# Editing a nanobody against regulatory protein zeste

The target is regulatory protein zeste from Rhipicephalinae, possibly a single domain of it.

Target sequence: MEKKKINFSEEERAVLLDLLSRHRSVVENKRTDAASASRKRDSWKKIEDEFNSRHNVTPRKWTQLKKCWENMKDKWRRRNAEDMRERFATGGGTPPSSEMTDELQRVGDIASHMAVRLPNP

Starting nanobody, numbered sequentially along the chain: QVQLQESGGGLVQPGGSLRLSCAASGSLLSFNIMGWYRQAPGKQRELVAAINQAEDTMYADSVKGRFTISRDNAKNTVYLQMNSLKPEDTAVYYCTAFSLLSYRIYWGQGTQVTVSS

The predicted pose of the binder on its target:
Amino acid sequence: MEKKKINFSEEERAVLLDLLSRHRSVVENKRTDAASASRKRDSWKKIEDEFNSRHNVTPRKWTQLKKCWENMKDKWRRRNAEDMRERFATGGGTPPSSEMTDELQRVGDIASHMAVRLPNP
Amino acid sequence: QVQLQESGGGLVQPGGSLRLSCAASGSLLSFNIMGWYRQAPGKQRELVAAINQAEDTMYADSVKGRFTISRDNAKNTVYLQMNSLKPEDTAVYYCTAFSLLSYRIYWGQGTQVTVSS
């Protein structure tokens, strides 16, 4: 399935992360019962409506927004595994080949249920 | 400033159990990895266990199957359940936290674990 034909811009990903921050208690809830699944779907549809209301985005379906979020989480998980293996276990003194971006940090704050830091432009 | 507060150390007989806790406070830094190091007298400090935000874990071979690390991200707290303790587990145990913003490991003051009959 094609995913690179609908590449999200940096600005679109930032909008999505703002919306996910507001809905994180539902969309990132680990419960799997039917009531939780229904609330997650409803939240994704609200995210779709709010995302598409912005002037600076290409309109998207909630399934595309969810896939974008999953891709960002996958990148975040890979970076965490790399850092544990290569930086922490060796005593923590070696800087990475690339910096953890603000984007990945926001992904982590949302996905791990840590306190949300609001970016200040 | 980051502060790491350990608790749960003490004296225990061989075969016994202890649970160490460590809470991080005082910083807005996100702690991507939390864990435990230990240092016995006359030995180098060694990694015991680590856990990242995604709950991947890493253990020293000498503690696998006996120790379990876990974390509560909402509380910035890491735990180490130590079962089947042996005299060679006697050491000062240091809580550690790693931030990708600073590329530094932050260290607690240490808590003594003594395993003797």
């Amino acid at each position: 399935m094609e995913k690179k034909k609908i590449n999200f811009s940096e600005e679109e990903r930032a909008v999505l992360l703002d919306l996910l921050s507001r809905h994180r208690s539902v969309v990132e809830n680990k419960r799997t019962d039917a009531a939780s699944a229904s609330r997650k779907r409803d939240s994704w549809k609200k995210i779709e409506d709010e995302f598409n209301s912005r002037h600076n985005v290409t309109p998207r379906k909630w399934t595309q927004l969810k896939k974008c979020w999953e891709n960002m989480k996958d990148k975040w998980r890979r970076r965490n595994a790399e850092d544990m293996r290569e930086r922490f276990a060796t005593g923590g003194g070696t800087p990475p080949s690339s910096e953890m971006t603000d984007e990945l940090q926001r992904v982590g704050d949302i996905a791990s249920h840590m306190a949300v830091r609001l970016p200040n432009p | 400033q980051v502060q790491l507060q350990e608790s749960g150390g003490g004296l225990v007989q061989p075969g016994g159990s202890l649970r160490l806790s460590c809470a991080a406070s005082g910083s807005l830094l996100s702690f991507n990895i939390m864990g435990w190091y230990r240092q016995a007298p006359g030995k180098q400090r060694e990694l015991v266990a680590a856990i990242n935000q995604a709950e991947d874990t890493m253990y020293a071979d000498s503690v696998k199957g006996r120790f379990t690390i876990s974390r509560d991200n909402a509380k910035n707290t890491v735990y180490l359940q130590m079962n089947s303790l042996k005299p060679e587990d006697t050491a000062v145990y240091y809580c550690t936290a790693f931030s990708l913003l600073s590329y530094r490991i932050y260290w607690g003051q240490g808590t003594q674990v003594t395993v003797s009959s």

All structures and binding outcomes here are computed predictions, not measurements.

## Trial 1: Ser30→Arg/Phe98→Ile

Q: Binder Ser30, in CDR1, grazes target Asp109 and its neighbours, while Phe98, in CDR3, rests on target Arg87 and Phe88. What happens with Ser30→Arg/Phe98→Ile?

A: Predicted binding is greatly improved, and this becomes the working design. Arg30 forms a salt bridge with target Asp109, and Ile98 keeps the Arg87 contact. The charge pair is a plausible cause, though neither edit is tested alone.

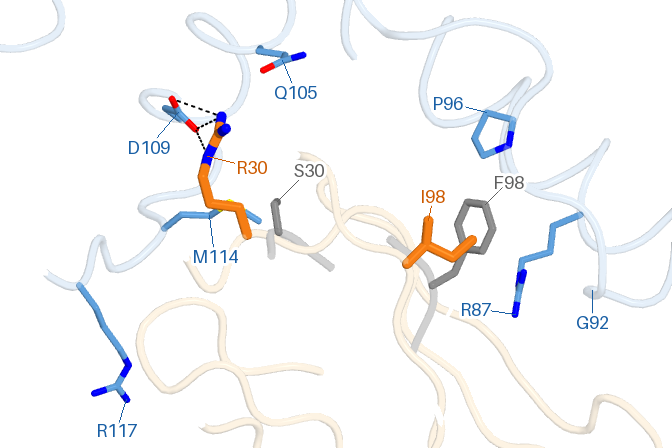
Ser30→Arg/Phe98→Ile, with old side chains gray, new ones orange and target residues, including Arg87 and Asp109, blue. Only one of the repeated predictions is pictured each time, with dashes for its possible hydrogen bonds; some don't hold up in repeat predictions, and the text doesn't count them.

## Trial 2: Leu28→Ser

Q: CDR1's Leu28 only brushes target Arg117. Does a serine there matter?

A: It is expected to help and is carried forward. Ser28 makes no lasting contact, but binder Ile33, Asn73 and Leu100 now meet target Phe88, Ser112 and Met100, respectively. Removing a little-used hydrophobic group may let the loops settle.

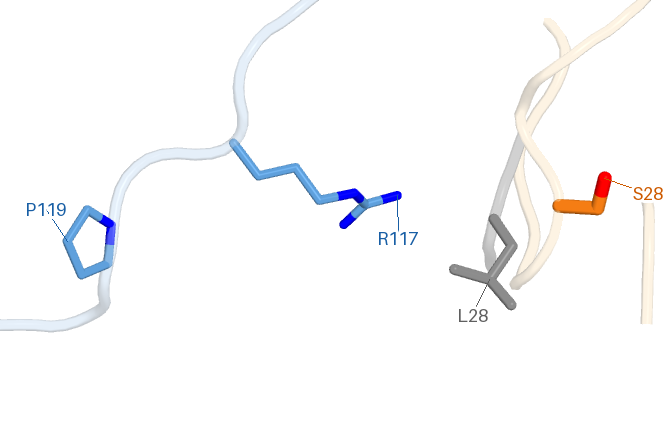
Leu28→Ser near target Arg117 and Pro119.

## Trial 3: Leu29→Asp/Arg30→Tyr/Ala50→Tyr

Q: Binder Leu29 skims target Met114 and Arg117, Arg30 bonds with target Asp109 and Gln105, and CDR2's Ala50 sits against target Phe88. How does Leu29→Asp/Arg30→Tyr/Ala50→Tyr fare?

A: Predicted binding is sharply reduced. Asp29 has no stable partner, Tyr30 touches target Asp109 without a charge pair, and Tyr50 spreads over target Met84, Arg87 and Phe88 as the nanobody shifts. The lost salt bridge and added bulk may both contribute.

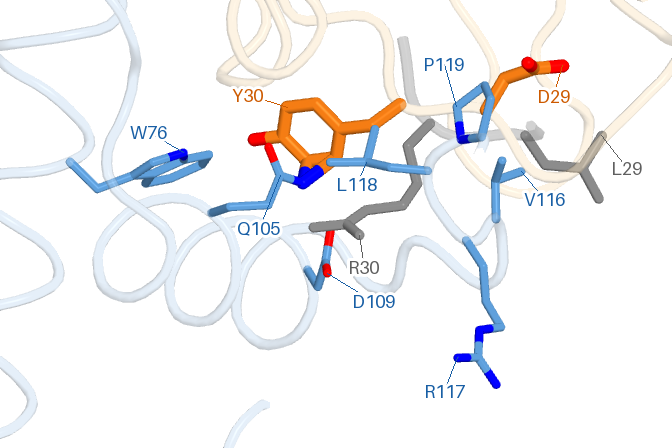
Leu29→Asp/Arg30→Tyr near target Gln105, Asp109 and Arg117.

## Trial 4: Leu29→Phe/Arg30→Glu/Asp56→Ala

Q: Binder Arg30 pairs with target Asp109, Leu29 makes only faint contact, and CDR2's Asp56 grazes target Ala81 and Met84. What about Leu29→Phe/Arg30→Glu/Asp56→Ala?

A: By the model, this variant is far less likely to bind, and it cannot be placed reliably. Repulsion between Glu30 and target Asp109 is one candidate explanation.

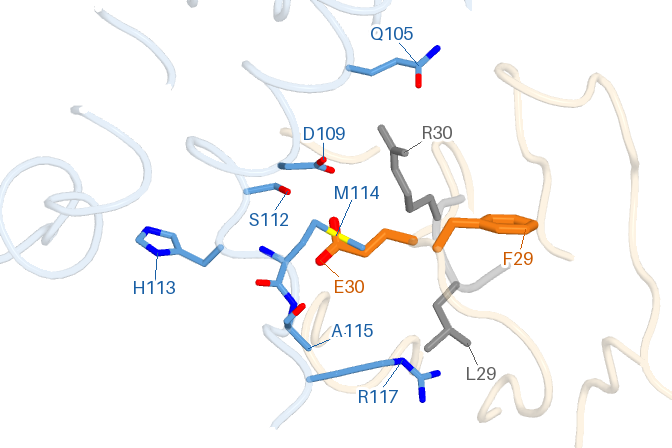
Leu29→Phe/Arg30→Glu laid onto the earlier pose, near target Asp109 and Met114.

## Trial 5: Leu101→Pro

Q: CDR3's Leu101 lightly touches target Glu99 and Gln105. What does a rigid proline do here?

A: Predicted binding is essentially unchanged, so the working design keeps leucine. Pro101 makes the same faint contacts. Binder Asn32 gains a hydrogen bond to target Asn80, while Gln53 loses one to target Trp76. The leucine side chain probably contributes little.

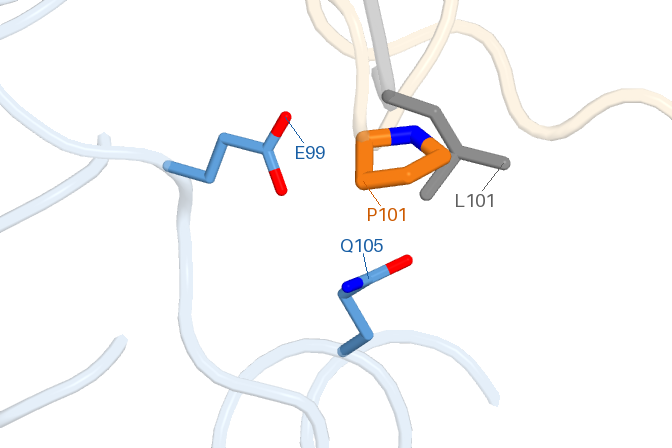
Leu101→Pro beside target Glu99 and Gln105.

## Trial 6: Asn52→Thr

Q: CDR2's Asn52 hydrogen-bonds to the backbone of target Asn80 and lies against Met84. How does threonine, also small and polar, compare?

A: This single edit is expected to hurt badly, and no dependable complex emerges. Shorter and branched, threonine probably cannot reproduce the amide's reach to the backbone.

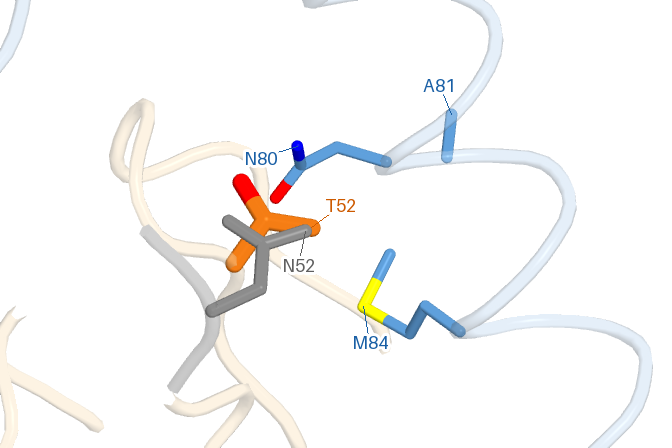
Asn52→Thr beside target Asn80, Ala81 and Met84.

## Trial 7: Ala50→Tyr

Q: Binder Ala50 meets target Phe88 with just a methyl group. What does tyrosine do there on its own?

A: Predicted binding is greatly reduced, with no convincing docking arrangement. The space beside target Phe88 seems too tight for another ring, which fits the shift in trial 3.

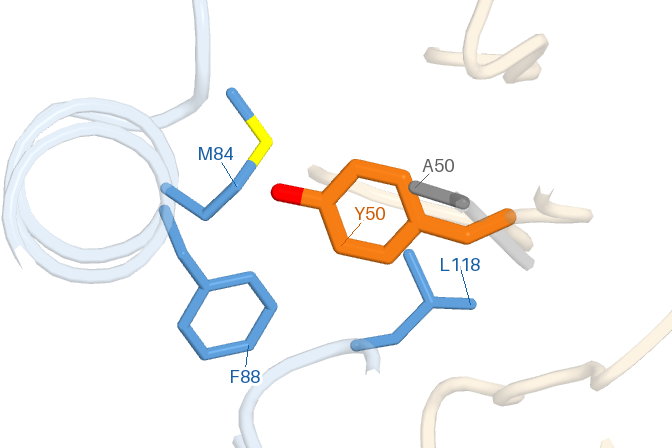
Ala50→Tyr near target Met84 and Phe88.

## Trial 8: Leu29→Trp/Arg30→Asn/Ile98→Asp

Q: Binder Leu29 brushes target Met114, Arg30 pairs with target Asp109, and Ile98 leans on target Arg87. What follows from Leu29→Trp/Arg30→Asn/Ile98→Asp?

A: The model makes binding much less likely. Trp29 adds little contact, Asn30 hydrogen-bonds to target Asp109, and Asp98 forms a salt bridge with target Arg87. Binder Ile33 and Tyr103 lose target Phe88 and Pro96, respectively. The new charge pair may not repay the loss of the old one and of this packing.

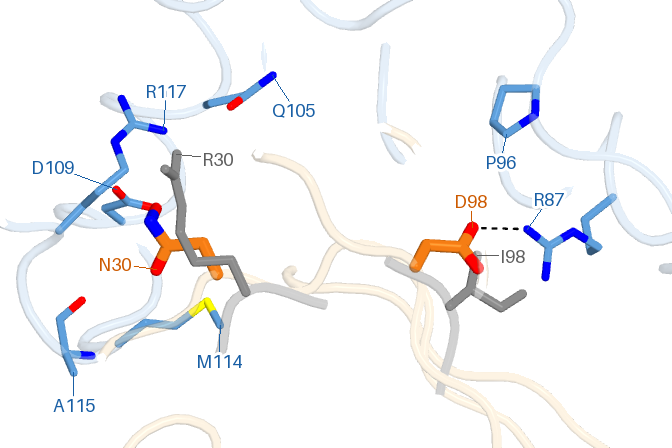
Arg30→Asn/Ile98→Asp with target Arg87, Gln105 and Asp109.

## Trial 9: Ile33→Ala/Asn52→His

Q: CDR1's Ile33 nestles against target Met84, Arg87 and Phe88, and Asn52 bonds to target Asn80's backbone. How does Ile33→Ala/Asn52→His perform?

A: Predicted binding is heavily reduced, and the binder's position becomes uncertain. Alanine may leave a gap and histidine may disrupt the backbone bond, but their effects cannot be separated.

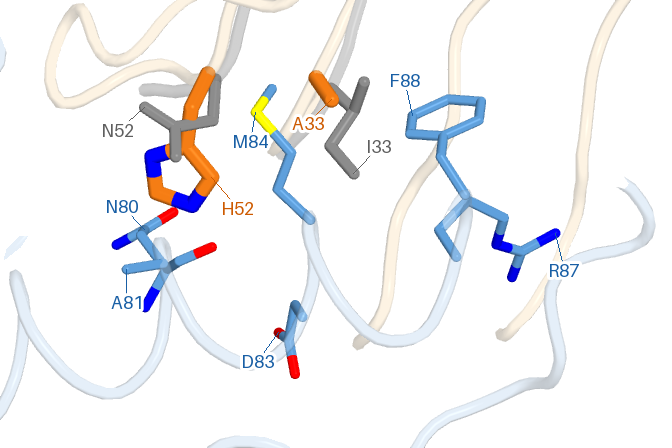
Ile33→Ala/Asn52→His laid onto the earlier pose, near target Asn80, Met84 and Phe88.

## Trial 10: Arg30→Thr/Asp56→Val/Tyr103→Asp

Q: Binder Arg30 engages target Asp109, Asp56 skims target Ala81, and CDR3's Tyr103 rests on target Pro96. What comes of Arg30→Thr/Asp56→Val/Tyr103→Asp?

A: Together they are expected to hurt severely, leaving no trustworthy contacts to inspect. Threonine cannot form the salt bridge, valine removes a charge and aspartate lacks a ring to lay against proline, so any of them could matter.

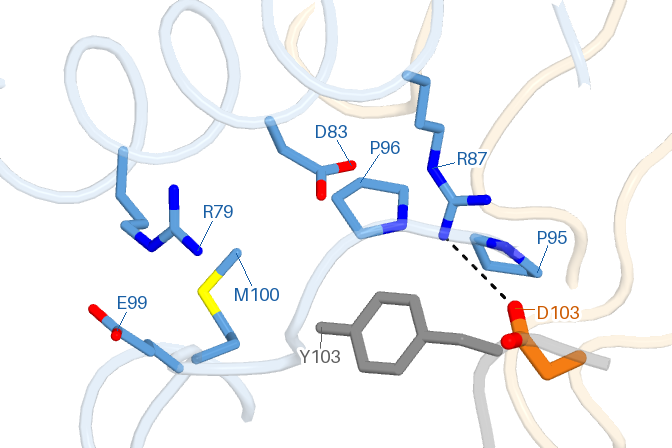
Tyr103→Asp near target Arg87, Pro96 and Glu99.

## Trial 11: Asn32→Glu

Q: CDR1's Asn32 is just within reach of target Asn80 and Asp83. Does glutamate make a difference?

A: Yes, predicted binding is greatly reduced. Glu32 only grazes target Asn80, and binder Arg30 and Gln53 lose their hydrogen bonds to target Gln105 and Trp76. A negative charge near target Asp83 may be repelled, unsettling the loops.

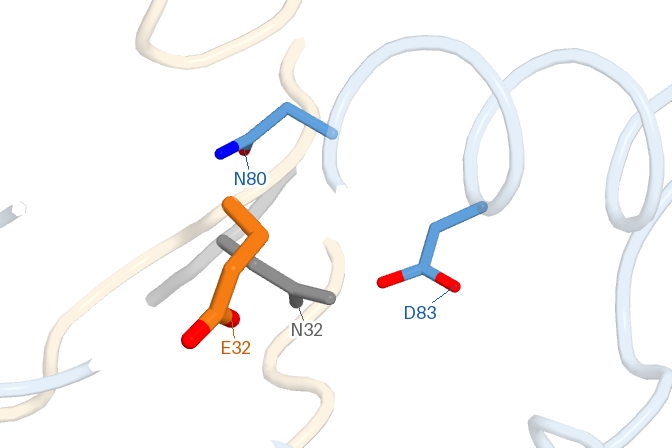
Asn32→Glu beside target Asn80 and Asp83.

## Trial 12: Asp56→Ile

Q: Binder Asp56 makes glancing contact with target Ala81 and Met84. How does hydrophobic isoleucine fare beside them?

A: The variant is far less likely to bind, by the model. Ile56 does settle against target Asn80 and Ala81, but binder Gln53 loses its bond to target Trp76, and Leu100 leaves target Met100. These changes do not clearly explain so large a drop; aspartate may support the loop's shape.

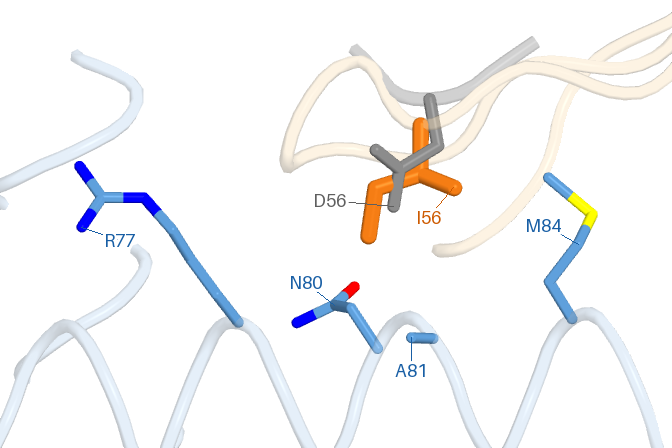
Asp56→Ile near target Asn80, Ala81 and Met84.

## Trial 13: Glu55→Ser/Leu100→Val/Leu101→Tyr

Q: CDR2's Glu55 brushes target Lys30. In CDR3, Leu100 lies against target Met100 and Gln105, and Leu101 skims target Glu99. What does Glu55→Ser/Leu100→Val/Leu101→Tyr bring?

A: It brings a large reduction in predicted binding and no well-defined complex. A branched valine beside a bulky tyrosine might distort CDR3, but the cause is unresolved.

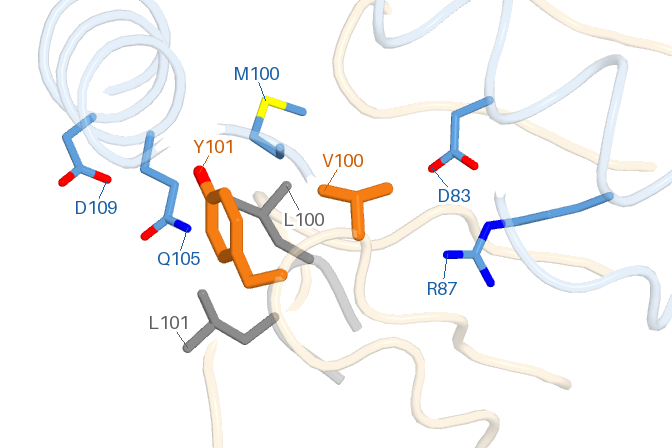
Leu100→Val/Leu101→Tyr near target Met100 and Gln105.

## Trial 14: Asn52→Arg/Tyr103→Leu

Q: Binder Asn52 contacts target Asn80 and Met84, and Tyr103 contacts target Pro96. What is the effect of Asn52→Arg/Tyr103→Leu?

A: The pair is expected to hurt greatly, and the model finds no reliable placement. This agrees with the other replacements of Asn52, though losing the tyrosine could also contribute.

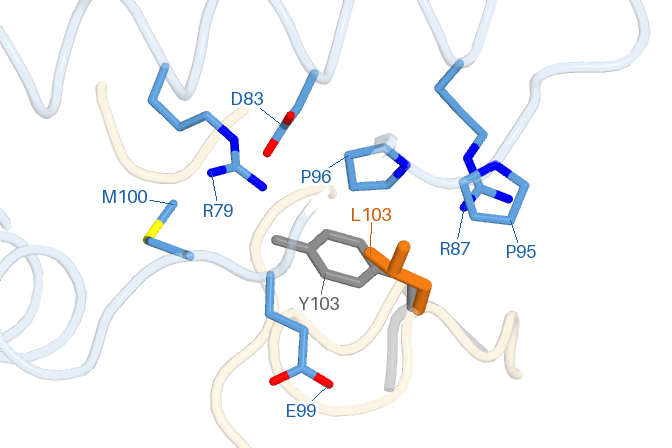
Tyr103→Leu laid onto the earlier pose, near target Pro96, Glu99 and Met100.

## Trial 15: Ile98→Glu/Ser99→Asp/Leu101→Pro

Q: In CDR3, Ile98 leans on target Arg87, Ser99 has no regular partner, and Leu101 grazes target Glu99 and Gln105. What happens with Ile98→Glu/Ser99→Asp/Leu101→Pro?

A: Predicted binding is improved, and all three edits enter the working design. Glu98 forms a salt bridge with target Arg87, while Asp99 and Pro101 add no contacts. Binder Tyr103 gains target Glu99 and a hydrogen bond to target Met100's backbone, although Gln53's bond to target Trp76 and some packing are lost. Unlike trial 8, this adds a charge pair while retaining Arg30, which may explain the gain, but no edit earns sole credit.

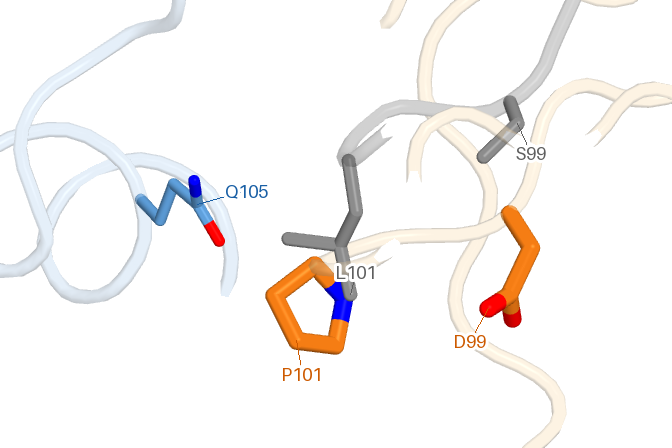
Ser99→Asp/Leu101→Pro near target Gln105.

## Trial 16: Glu55→Gly

Q: Binder Glu55 now has no consistent contact with the target. What if it becomes glycine?

A: Predicted binding is about unchanged, and the working design keeps glutamate. Gly55 has no partner either, suggesting that this side chain matters little at the interface.

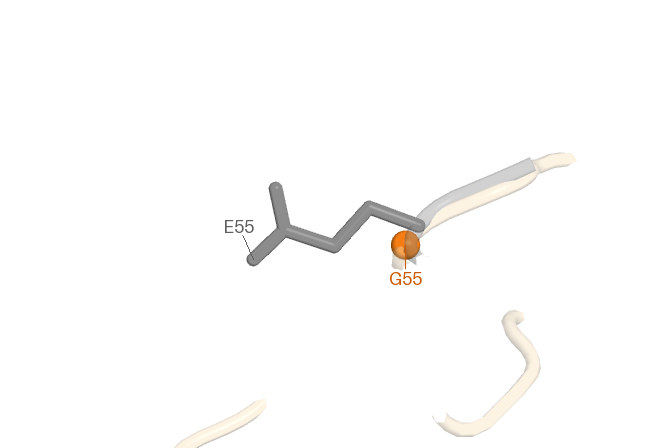
Glu55→Gly, with no target residue close enough to draw.

## Trial 17: Ser27→Asp/Ala50→Ser/Asp56→Glu

Q: CDR1's Ser27 makes no lasting contact, Ala50 meets target Phe88, and Asp56 now hydrogen-bonds to target Ala81's backbone. How does Ser27→Asp/Ala50→Ser/Asp56→Glu compare?

A: By the model, it is much less likely to bind. Asp27 stays unengaged, Ser50 touches target Met84 and Phe88, and Glu56 loses the backbone bond. A hydroxyl on a hydrophobic patch or an overlong acid could be responsible, despite new hydrogen bonds elsewhere.

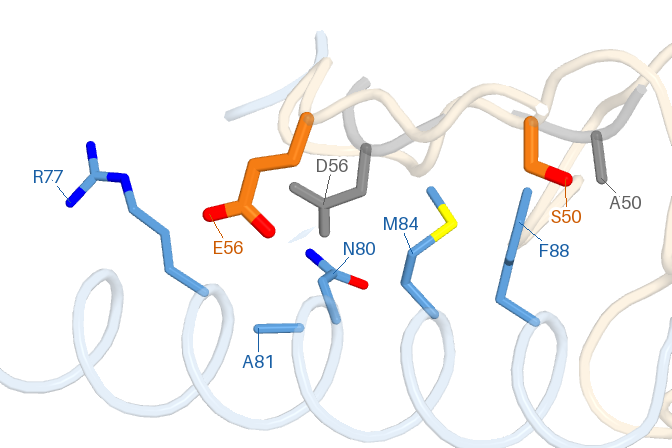
Ala50→Ser/Asp56→Glu near target Ala81, Met84 and Phe88.

## What the target wants

The best design carries Leu28→Ser/Ser30→Arg/Phe98→Glu/Ser99→Asp/Leu101→Pro, and its predicted binding is greatly improved over the start, with a confidently modelled interface.

Final sequence: QVQLQESGGGLVQPGGSLRLSCAASGSSLRFNIMGWYRQAPGKQRELVAAINQAEDTMYADSVKGRFTISRDNAKNTVYLQMNSLKPEDTAVYYCTAEDLPSYRIYWGQGTQVTVSS

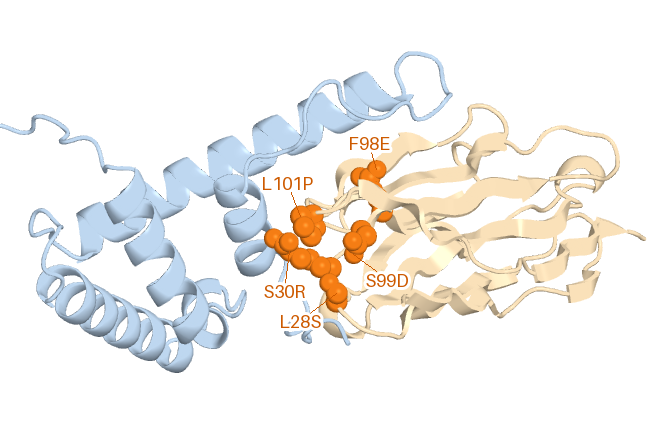
The final complex, with the target pale blue, the binder pale orange and side chains that differ from the start as orange spheres.

The predictions favor complementary charges at two sites: binder Arg30 for target Asp109, and binder Glu98 for target Arg87, although both arrive alongside other edits. Around target Met84, Arg87 and Phe88, they favor nonpolar packing from binder Ile33, Leu47, Met58 and a small Ala50. They also favor polar groups with the reach to bond to backbone: binder Asn52, Asp56 and Tyr103 meet target Asn80, Ala81 and Met100, respectively, with the tyrosine also resting on target Pro96.

Single edits in the binder argue against tyrosine at 50, threonine at 52, isoleucine at 56 and glutamate at 32, and every combination that removes Arg30 sharply reduces predicted binding. Binder positions 55 and 101 tolerate glycine and proline, respectively, and 28 does better with serine than leucine. Sparse contact alone, however, does not mark a position as free to change.